A binder at this site on an NlpC/P60 domain-containing protein from Hyphomicrobiales faced a problem of mixed chemistry. The helices and adjoining loops present aromatic and aliphatic side chains among glutamates and arginines, and covering the oily groups risks taking water from the charged ones. The binder was a nanobody. All structures and changes in binding described here were computed, not measured.

Target sequence: MPDRLSAWQLEAFSRLIGAPYDPENRAPGFHCWGAFCAAQEILGRAGFPEFVPDSMTNRARIAALTGHPERGRWREIAAPEHGCAVLMGRSSLPIHIGCWLAIDGGGVLHAVPGPGVVFETLSRLRLASWRCITFHLPV

Starting nanobody: QVQLVESGGGLVQAGGSLRLSCAASGSIGKFAAMGWYRQAPGKQRELVAAIISGRITIYADSVKGRFTLSRDNAKNTVYLQMNSLKPEDTAVYYCNVFSEDKYWGQGTQVTVSS

Predicted complex (target, then binder):
């Protein structure tokens, strides 16, 4: 996969990675949807509507991710592509979201309680017990 | 549909300052990235500054320390404060909402004389 990031996009991602986690998406922190949206904006995608705070129960987050109006505009894909959405769940129902970046062999940029915004391989995510991982191309 | 209204360009002496404004209206999402590009004659359009998620600001190396981008979220307006202007900053400056739909303003001329 060729690296298609410009110098300013790399700088922007470097400022996003390492930002603190905040379940209410309050600056300077990000929740999972906020980090996903910031990554999409760096990649040139349109802004996305507001999402339920990560402070809500897993049931509420599942309902929001599965019923979110933006989901009707996403196309599920079999393998990750640069800039795609990555939905993650402990079961088949998603509770978490990240952005796939085709750098350093590929990985997912996502906001995690504790370390904040990080870039992780699929292998690391599966070790962290993300049992269902699906890929979606925002349109 | 998004409409972009630019203002603030003009002629200024080297070392001077200008402030560009870009007001966006229409169907803009809360997380829309906004910023400025510029294009000098014979050159490709280049990013000058962007604000992402209303809180991550990026600057071209050539303008760091001299230009400051800010955003008024209530008005969906970005401001580019340009200080210590140089003749090399002469260009048409374009406001942009960073999206696949490529919403651009008409551009505003900035001319810096020596």

Residues are numbered sequentially along each chain, not by an antibody scheme. The starting design, the first running best, made most of its contacts through CDR2, which lay against target Trp8, Arg15, Phe30 and Glu41. Every edit refers to the binder.

With p.Ala32Ser/p.Ile58Val, binding was expected to stay level with the running best. Ser32 in CDR1 grazed target Glu41 as alanine had. The shorter Val58 in CDR2 retained target Trp8, Glu11 and Ala12 but lost Arg15, a contact that therefore seemed dispensable. Neither edit was kept.

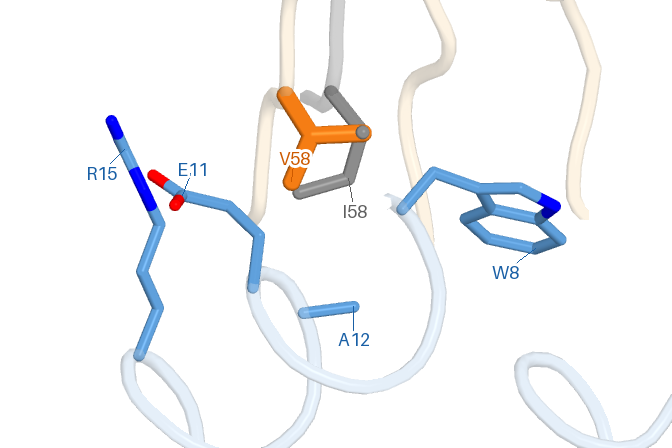
The p.Ile58Val edit beside target Trp8, Glu11, Ala12 and Arg15, with the old side chain gray, the new one orange and target residues blue. Throughout, dashed lines are the polar contacts of just the one model drawn; a bond that most other predictions lack is treated as absent in the text.

Set against the running best, p.Ile52Val/p.Ser53Pro/p.Ile58Trp/p.Glu100Asp was predicted to bind far less well. No reliable complex emerged, leaving the new contacts unknown. Binder Ile52 had rested on target Trp8, Glu41 and Ile42, and the backbone of binder Ser53 had hydrogen-bonded to Glu41. Proline, rigid and lacking an amide hydrogen, may have disrupted that arrangement.

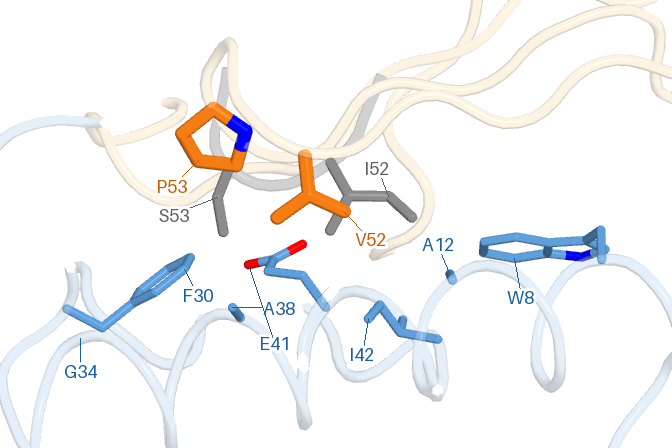
The p.Ile52Val/p.Ser53Pro edits near target Trp8, Glu41 and Ile42.

The p.Arg55His/p.Ile56Leu/p.Thr57Arg/p.Phe98Tyr variant was modelled as a weaker binder than the running best. His55 kept a hydrogen bond to target Gly29 but lost those to Asn25, while Leu56 and Arg57 preserved their predecessors' contacts. Tyr98 in CDR3 added target Ile42, Gly44 and a hydrogen bond to Gln9, but binder Ile58 left Trp8. That loss, or placing an arginine beside target Arg15, may have outweighed the gains.

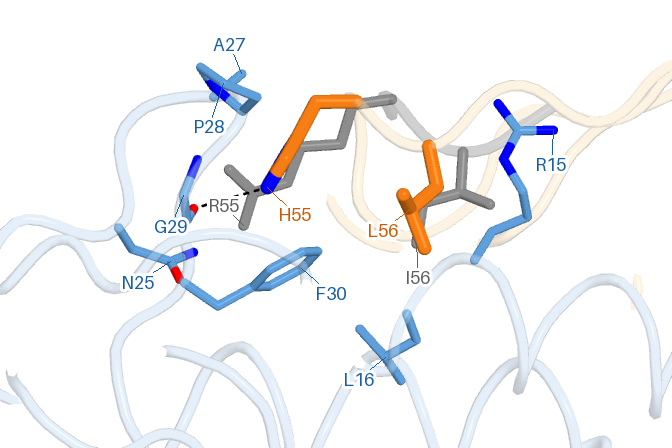
The p.Arg55His/p.Ile56Leu edits near target Leu16, Asn25, Gly29 and Phe30.

When p.Arg55Gly/p.Ser99Thr was introduced, the predicted complex became tighter, and this variant became the running best. Binder Arg55 had hydrogen-bonded to target Asn25 and Gly29 and lain against Ala27 and Phe30, whereas glycine made no lasting contact. Thr99 added only a light touch on target Ala46, and binder Ile52 lost Glu41. The contacts did not explain the gain, though glycine may have eased the CDR2 turn.

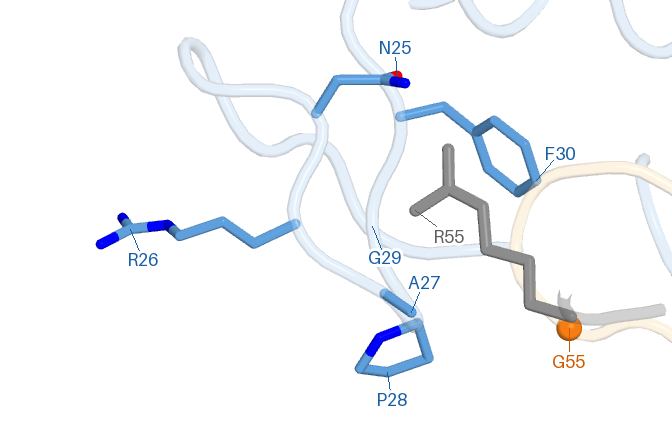
The p.Arg55Gly edit beside the target loop from Asn25 to Phe30.

Next, p.Ile28Val/p.Gly29Ser/p.Ile58Val/p.Phe98Met was predicted to benefit binding, and all four edits were carried forward. Val28 brushed target Ala46, Ser29 stayed clear, Val58 kept the same partners, and Met98 took over the contact with target Trp8. Binder Ile52 exchanged target Ile42 for Ala38 and Glu41, and binder Ile56 gained Ala12. This suggested that CDR2 had settled differently, though no single edit could be credited.

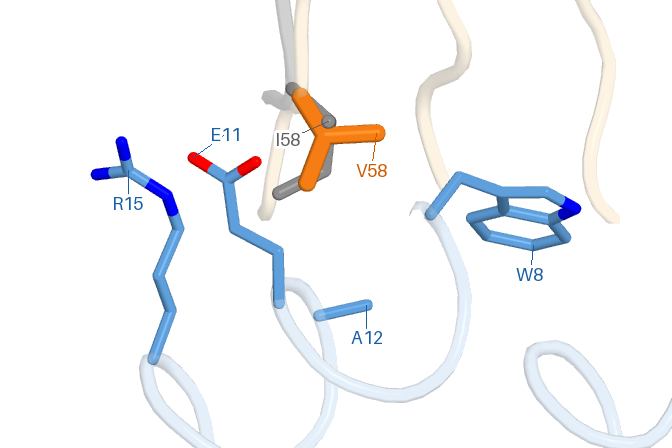
The p.Ile58Val edit against target Trp8, Glu11, Ala12 and Arg15.

Relative to the running best, p.Phe31Leu/p.Ala32Pro/p.Ala33Asp/p.Ile52Val greatly weakened the computed association, and the binder could not be placed reliably. Binder Phe31 had lain on target Pro49, Ile52 on Ala38 and Glu41, and both alanines near Glu41, with Ala33 also grazing Trp8. An aspartate between an indole and another carboxylate was plausibly costly, as was a proline within CDR1.

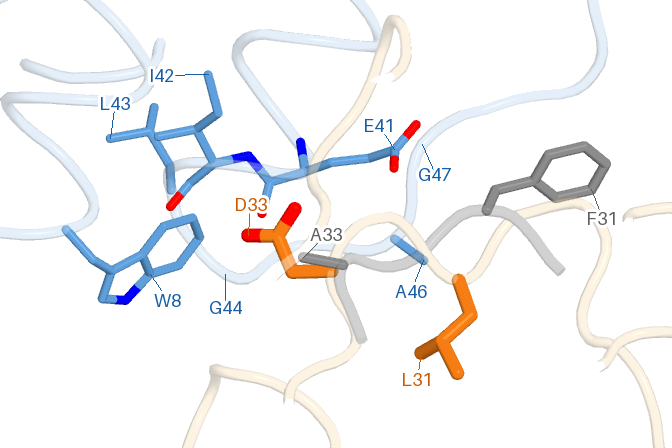
The p.Phe31Leu/p.Ala33Asp edits, laid onto the earlier pose, near target Trp8, Glu41 and Gly47.

With p.Val28Ile/p.Phe31Trp/p.Ile56Gln/p.Glu100Gln, binding was expected to fall sharply, and the position of the binder was uncertain. Binder Ile56 had covered target Ala12, Arg15, Leu16 and Phe30, a largely nonpolar patch that probably suited glutamine poorly. Trp31 may also have crowded target Pro49. Binder Glu100 had bonded to target Gly44 through its backbone, which glutamine could in principle still do.

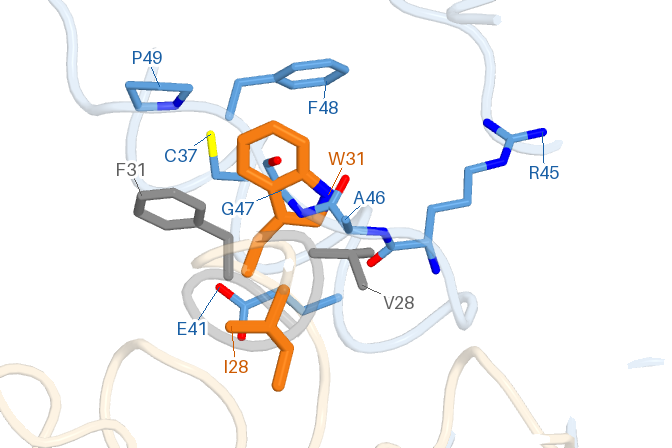
The p.Val28Ile/p.Phe31Trp edits, laid onto the earlier pose, near target Ala46 and Pro49.

Compared with the running best, p.Thr57Asp/p.Val58Ala was far inferior in predicted binding. Asp57 kept the backbone hydrogen bond to target Arg15 and added a salt bridge to it, while Ala58 held Trp8 and Glu11 but lost Ala12. An exposed ion pair often yields little because both partners must shed water, and here it may have failed to offset the thinner packing.

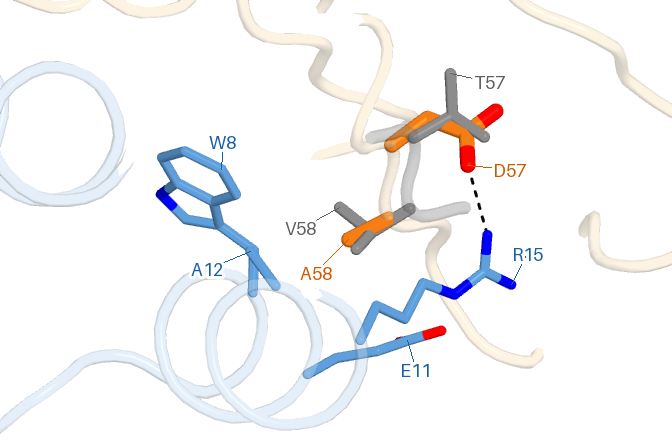
The p.Thr57Asp/p.Val58Ala edits beside target Trp8, Glu11, Ala12 and Arg15.

The p.Ala50Ser/p.Ile56Thr/p.Thr57Gln/p.Tyr59Ile variant was predicted to be a much weaker binder, with no dependable arrangement on the target. Binder Ala50 had packed against target Trp8 and Ile56 against the Leu16 patch, so the edits brought hydroxyls to two oily surfaces, a plausible penalty. The other two edits altered binder residues that had bonded to target Arg15 and grazed Glu11.

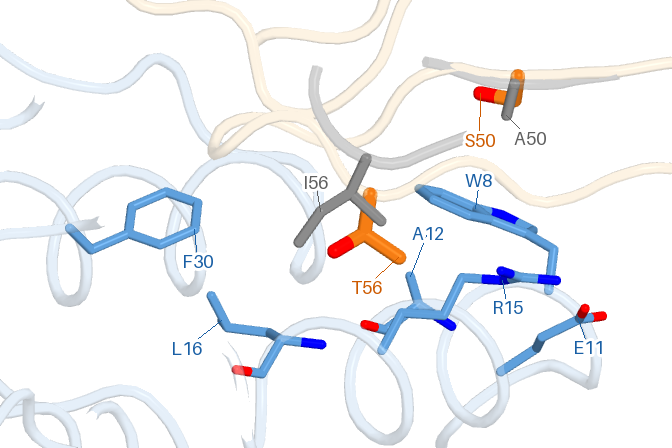
The p.Ala50Ser/p.Ile56Thr edits, laid onto the earlier pose, near target Trp8, Leu16 and Phe30.

Introducing p.Ala32Val/p.Ile52Leu/p.Ser53Gly/p.Glu100Trp made the modelled complex much weaker and left its geometry unresolved. Binder Ala32, Ile52 and Ser53 had all met target Glu41, and glycine removed the serine hydroxyl that had bonded to it. Trp100 added bulk at the backbone contact with target Gly44. Any of these edits could have contributed.

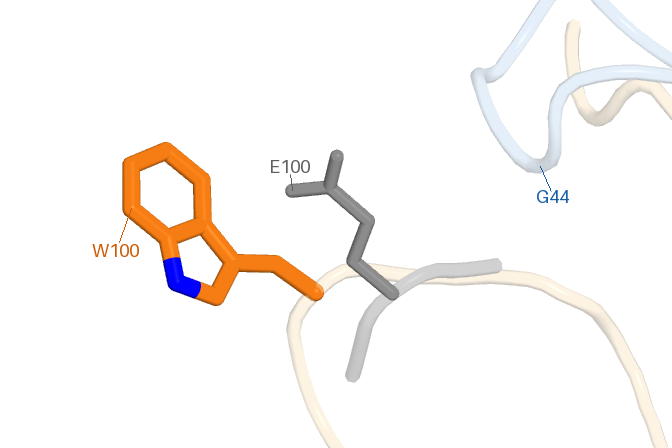
The p.Glu100Trp edit, laid onto the earlier pose, beside target Gly44.

The p.Ile56Asp/p.Met98Asp pair was predicted to be highly detrimental to binding, and no trustworthy complex formed. Binder Ile56 had covered target Leu16 and Phe30, and Met98 had covered Trp8. Carboxylates are expensive to bury against such surfaces, which was the likely cause, even with target Arg15 nearby.

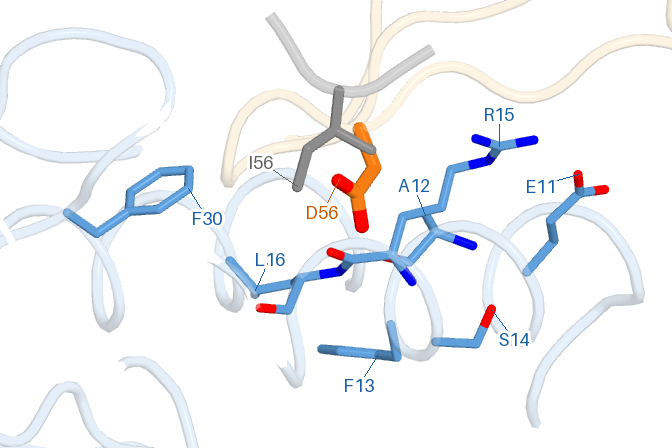
The p.Ile56Asp edit, laid onto the earlier pose, near target Ala12, Arg15, Leu16 and Phe30.

Relative to the running best, p.Phe31Asn/p.Ala32Ser/p.Gly54Ala/p.Val58Tyr strengthened the predicted association and was carried forward. Asn31 gave up target Pro49 and, with Ser32, lightly touched Glu41 and the loop from Arg45 to Gly47. Ala54 packed against target Phe30, which glycine had only skimmed and binder Ile56 now left. Tyr58 held target Trp8 and Glu11 but not Ala12. Binder Ala33 and Ile52 closed onto Trp8, and Ile52 regained Ile42, so fuller nonpolar packing may have driven the gain.

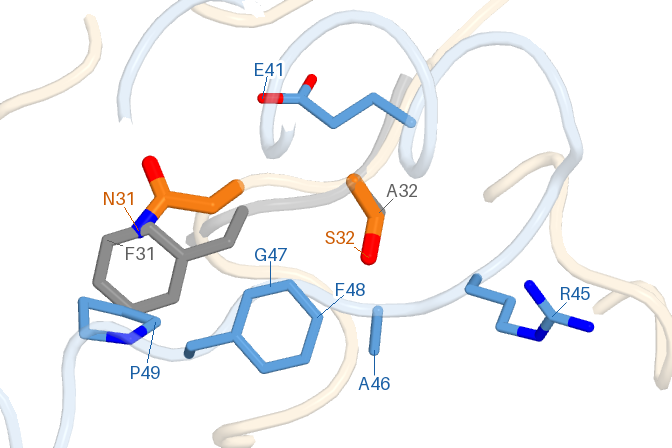
The p.Phe31Asn/p.Ala32Ser edits beside target Glu41 and the loop from Arg45 to Pro49.

With p.Tyr58Val/p.Lys102Gly, binding was expected to remain about level, and the running best was retained. Val58 recovered target Ala12, while binder Ala33 and Ile52 slipped off Trp8. Binder position 102 made no persistent contact in either form. Tyrosine therefore seemed unlikely to be the sole source of the preceding gain, and those extra Trp8 contacts appeared inessential.

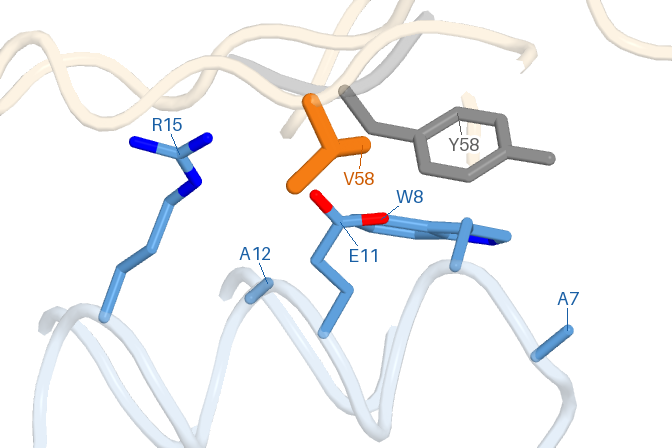
The p.Tyr58Val edit beside target Trp8, Glu11 and Ala12.

Set against the running best, p.Ala50Val/p.Ile52His/p.Ser53Tyr/p.Thr99Ala was far inferior in computed binding and could not be positioned with confidence. Binder Ala50 had adjoined target Trp8, Ile52 had fitted among Trp8, Ala38, Glu41 and Ile42, and Ser53 had hydrogen-bonded to Glu41. Larger side chains there probably overfilled the space. Binder Thr99 had only skimmed target Gly44.

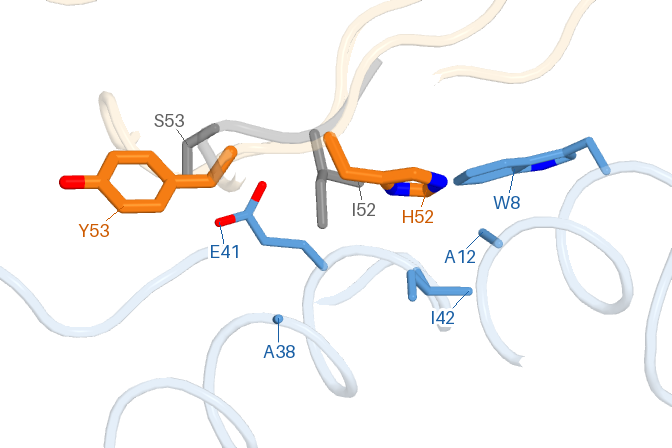
The p.Ile52His/p.Ser53Tyr edits, laid onto the earlier pose, near target Trp8, Ala38, Glu41 and Ile42.

The p.Ala54Tyr/p.Thr57Glu variant was modelled as a weaker binder than the running best. Tyr54 extended beyond target Phe30 to Cys37, Ala38 and Glu41. Glu57 kept the backbone hydrogen bond to target Arg15 but lost the additional one made by threonine. The wider contact of tyrosine either failed to repay that loss or itself brought crowding.

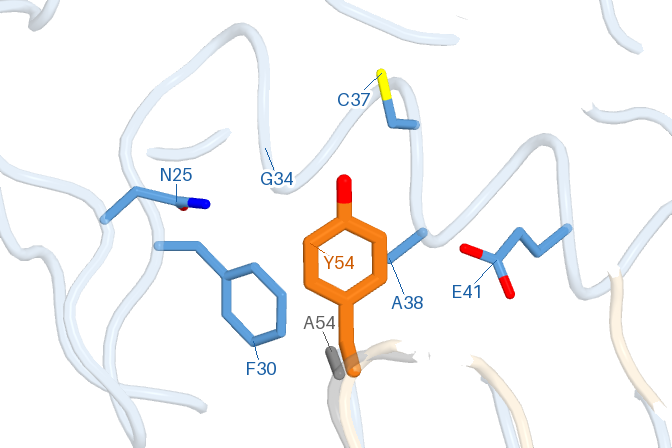
The p.Ala54Tyr edit among target Phe30, Cys37, Ala38 and Glu41.

When p.Val28Arg/p.Lys30Arg/p.Asn31Ser/p.Ile56Tyr was introduced, the predicted complex was weaker. Arg28 came close to target Arg73, suggesting repulsion, and Arg30 lost a light touch on Gly47. Ser31 brushed more of the target loop, and binder Thr99 settled on Gly44. Tyr56 kept target Arg15 and Leu16 but traded Ala12 for Phe30, perhaps a poorer fit.

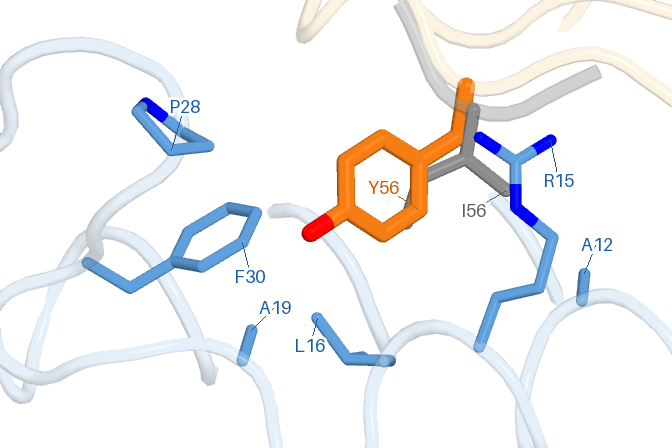
The p.Ile56Tyr edit near target Ala12, Arg15, Leu16 and Phe30.

The best design overall was thus p.Ile28Val/p.Gly29Ser/p.Phe31Asn/p.Ala32Ser/p.Gly54Ala/p.Arg55Gly/p.Ile58Tyr/p.Phe98Met/p.Ser99Thr. It was predicted to bind far better than the starting nanobody, through a confidently modelled interface.

Final nanobody: QVQLVESGGGLVQAGGSLRLSCAASGSVSKNSAMGWYRQAPGKQRELVAAIISAGITYYADSVKGRFTLSRDNAKNTVYLQMNSLKPEDTAVYYCNVMTEDKYWGQGTQVTVSS

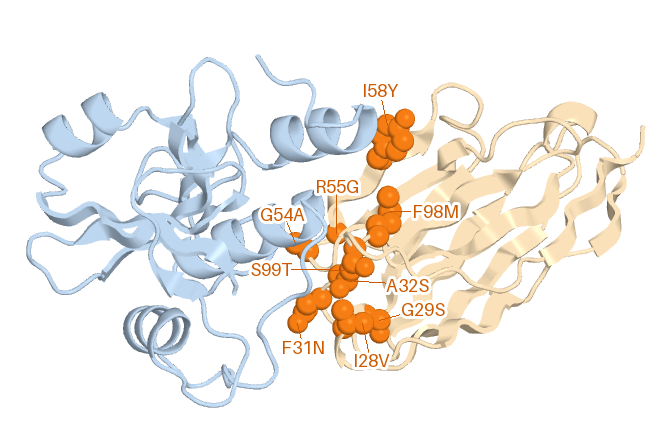
The whole final complex, with the target pale blue, the binder pale orange and side chains that differ from the start as orange spheres.

The predictions favored a mostly nonpolar cradle for target Trp8, formed by binder Ala33, Leu47, Ala50, Ile52, Tyr58 and Met98, with valine apparently serving as well as tyrosine at 58. They favored isoleucine at binder position 52, against target Ala38 and Ile42, and at 56, against Ala12 and Leu16. Small residues suited binder positions 54 and 55, with Ala54 resting on target Phe30. The charged target residues were best met by neutral hydrogen bonding, from binder Ser53 to Glu41 and Thr57 to Arg15, while the backbone of binder Glu100 held target Gly44.

Because edits came in groups, the cautions remain inferences. The predictions disfavored polar or charged side chains at binder positions 33, 50 and 56, an acid at 57 or 98, prolines at 32 and 53, added bulk from 52 to 54, and a positive charge near target Arg73. They rewarded compact packing with small hydrogen-bonding partners, and did not reliably reward a new salt bridge or a wider spread of contacts.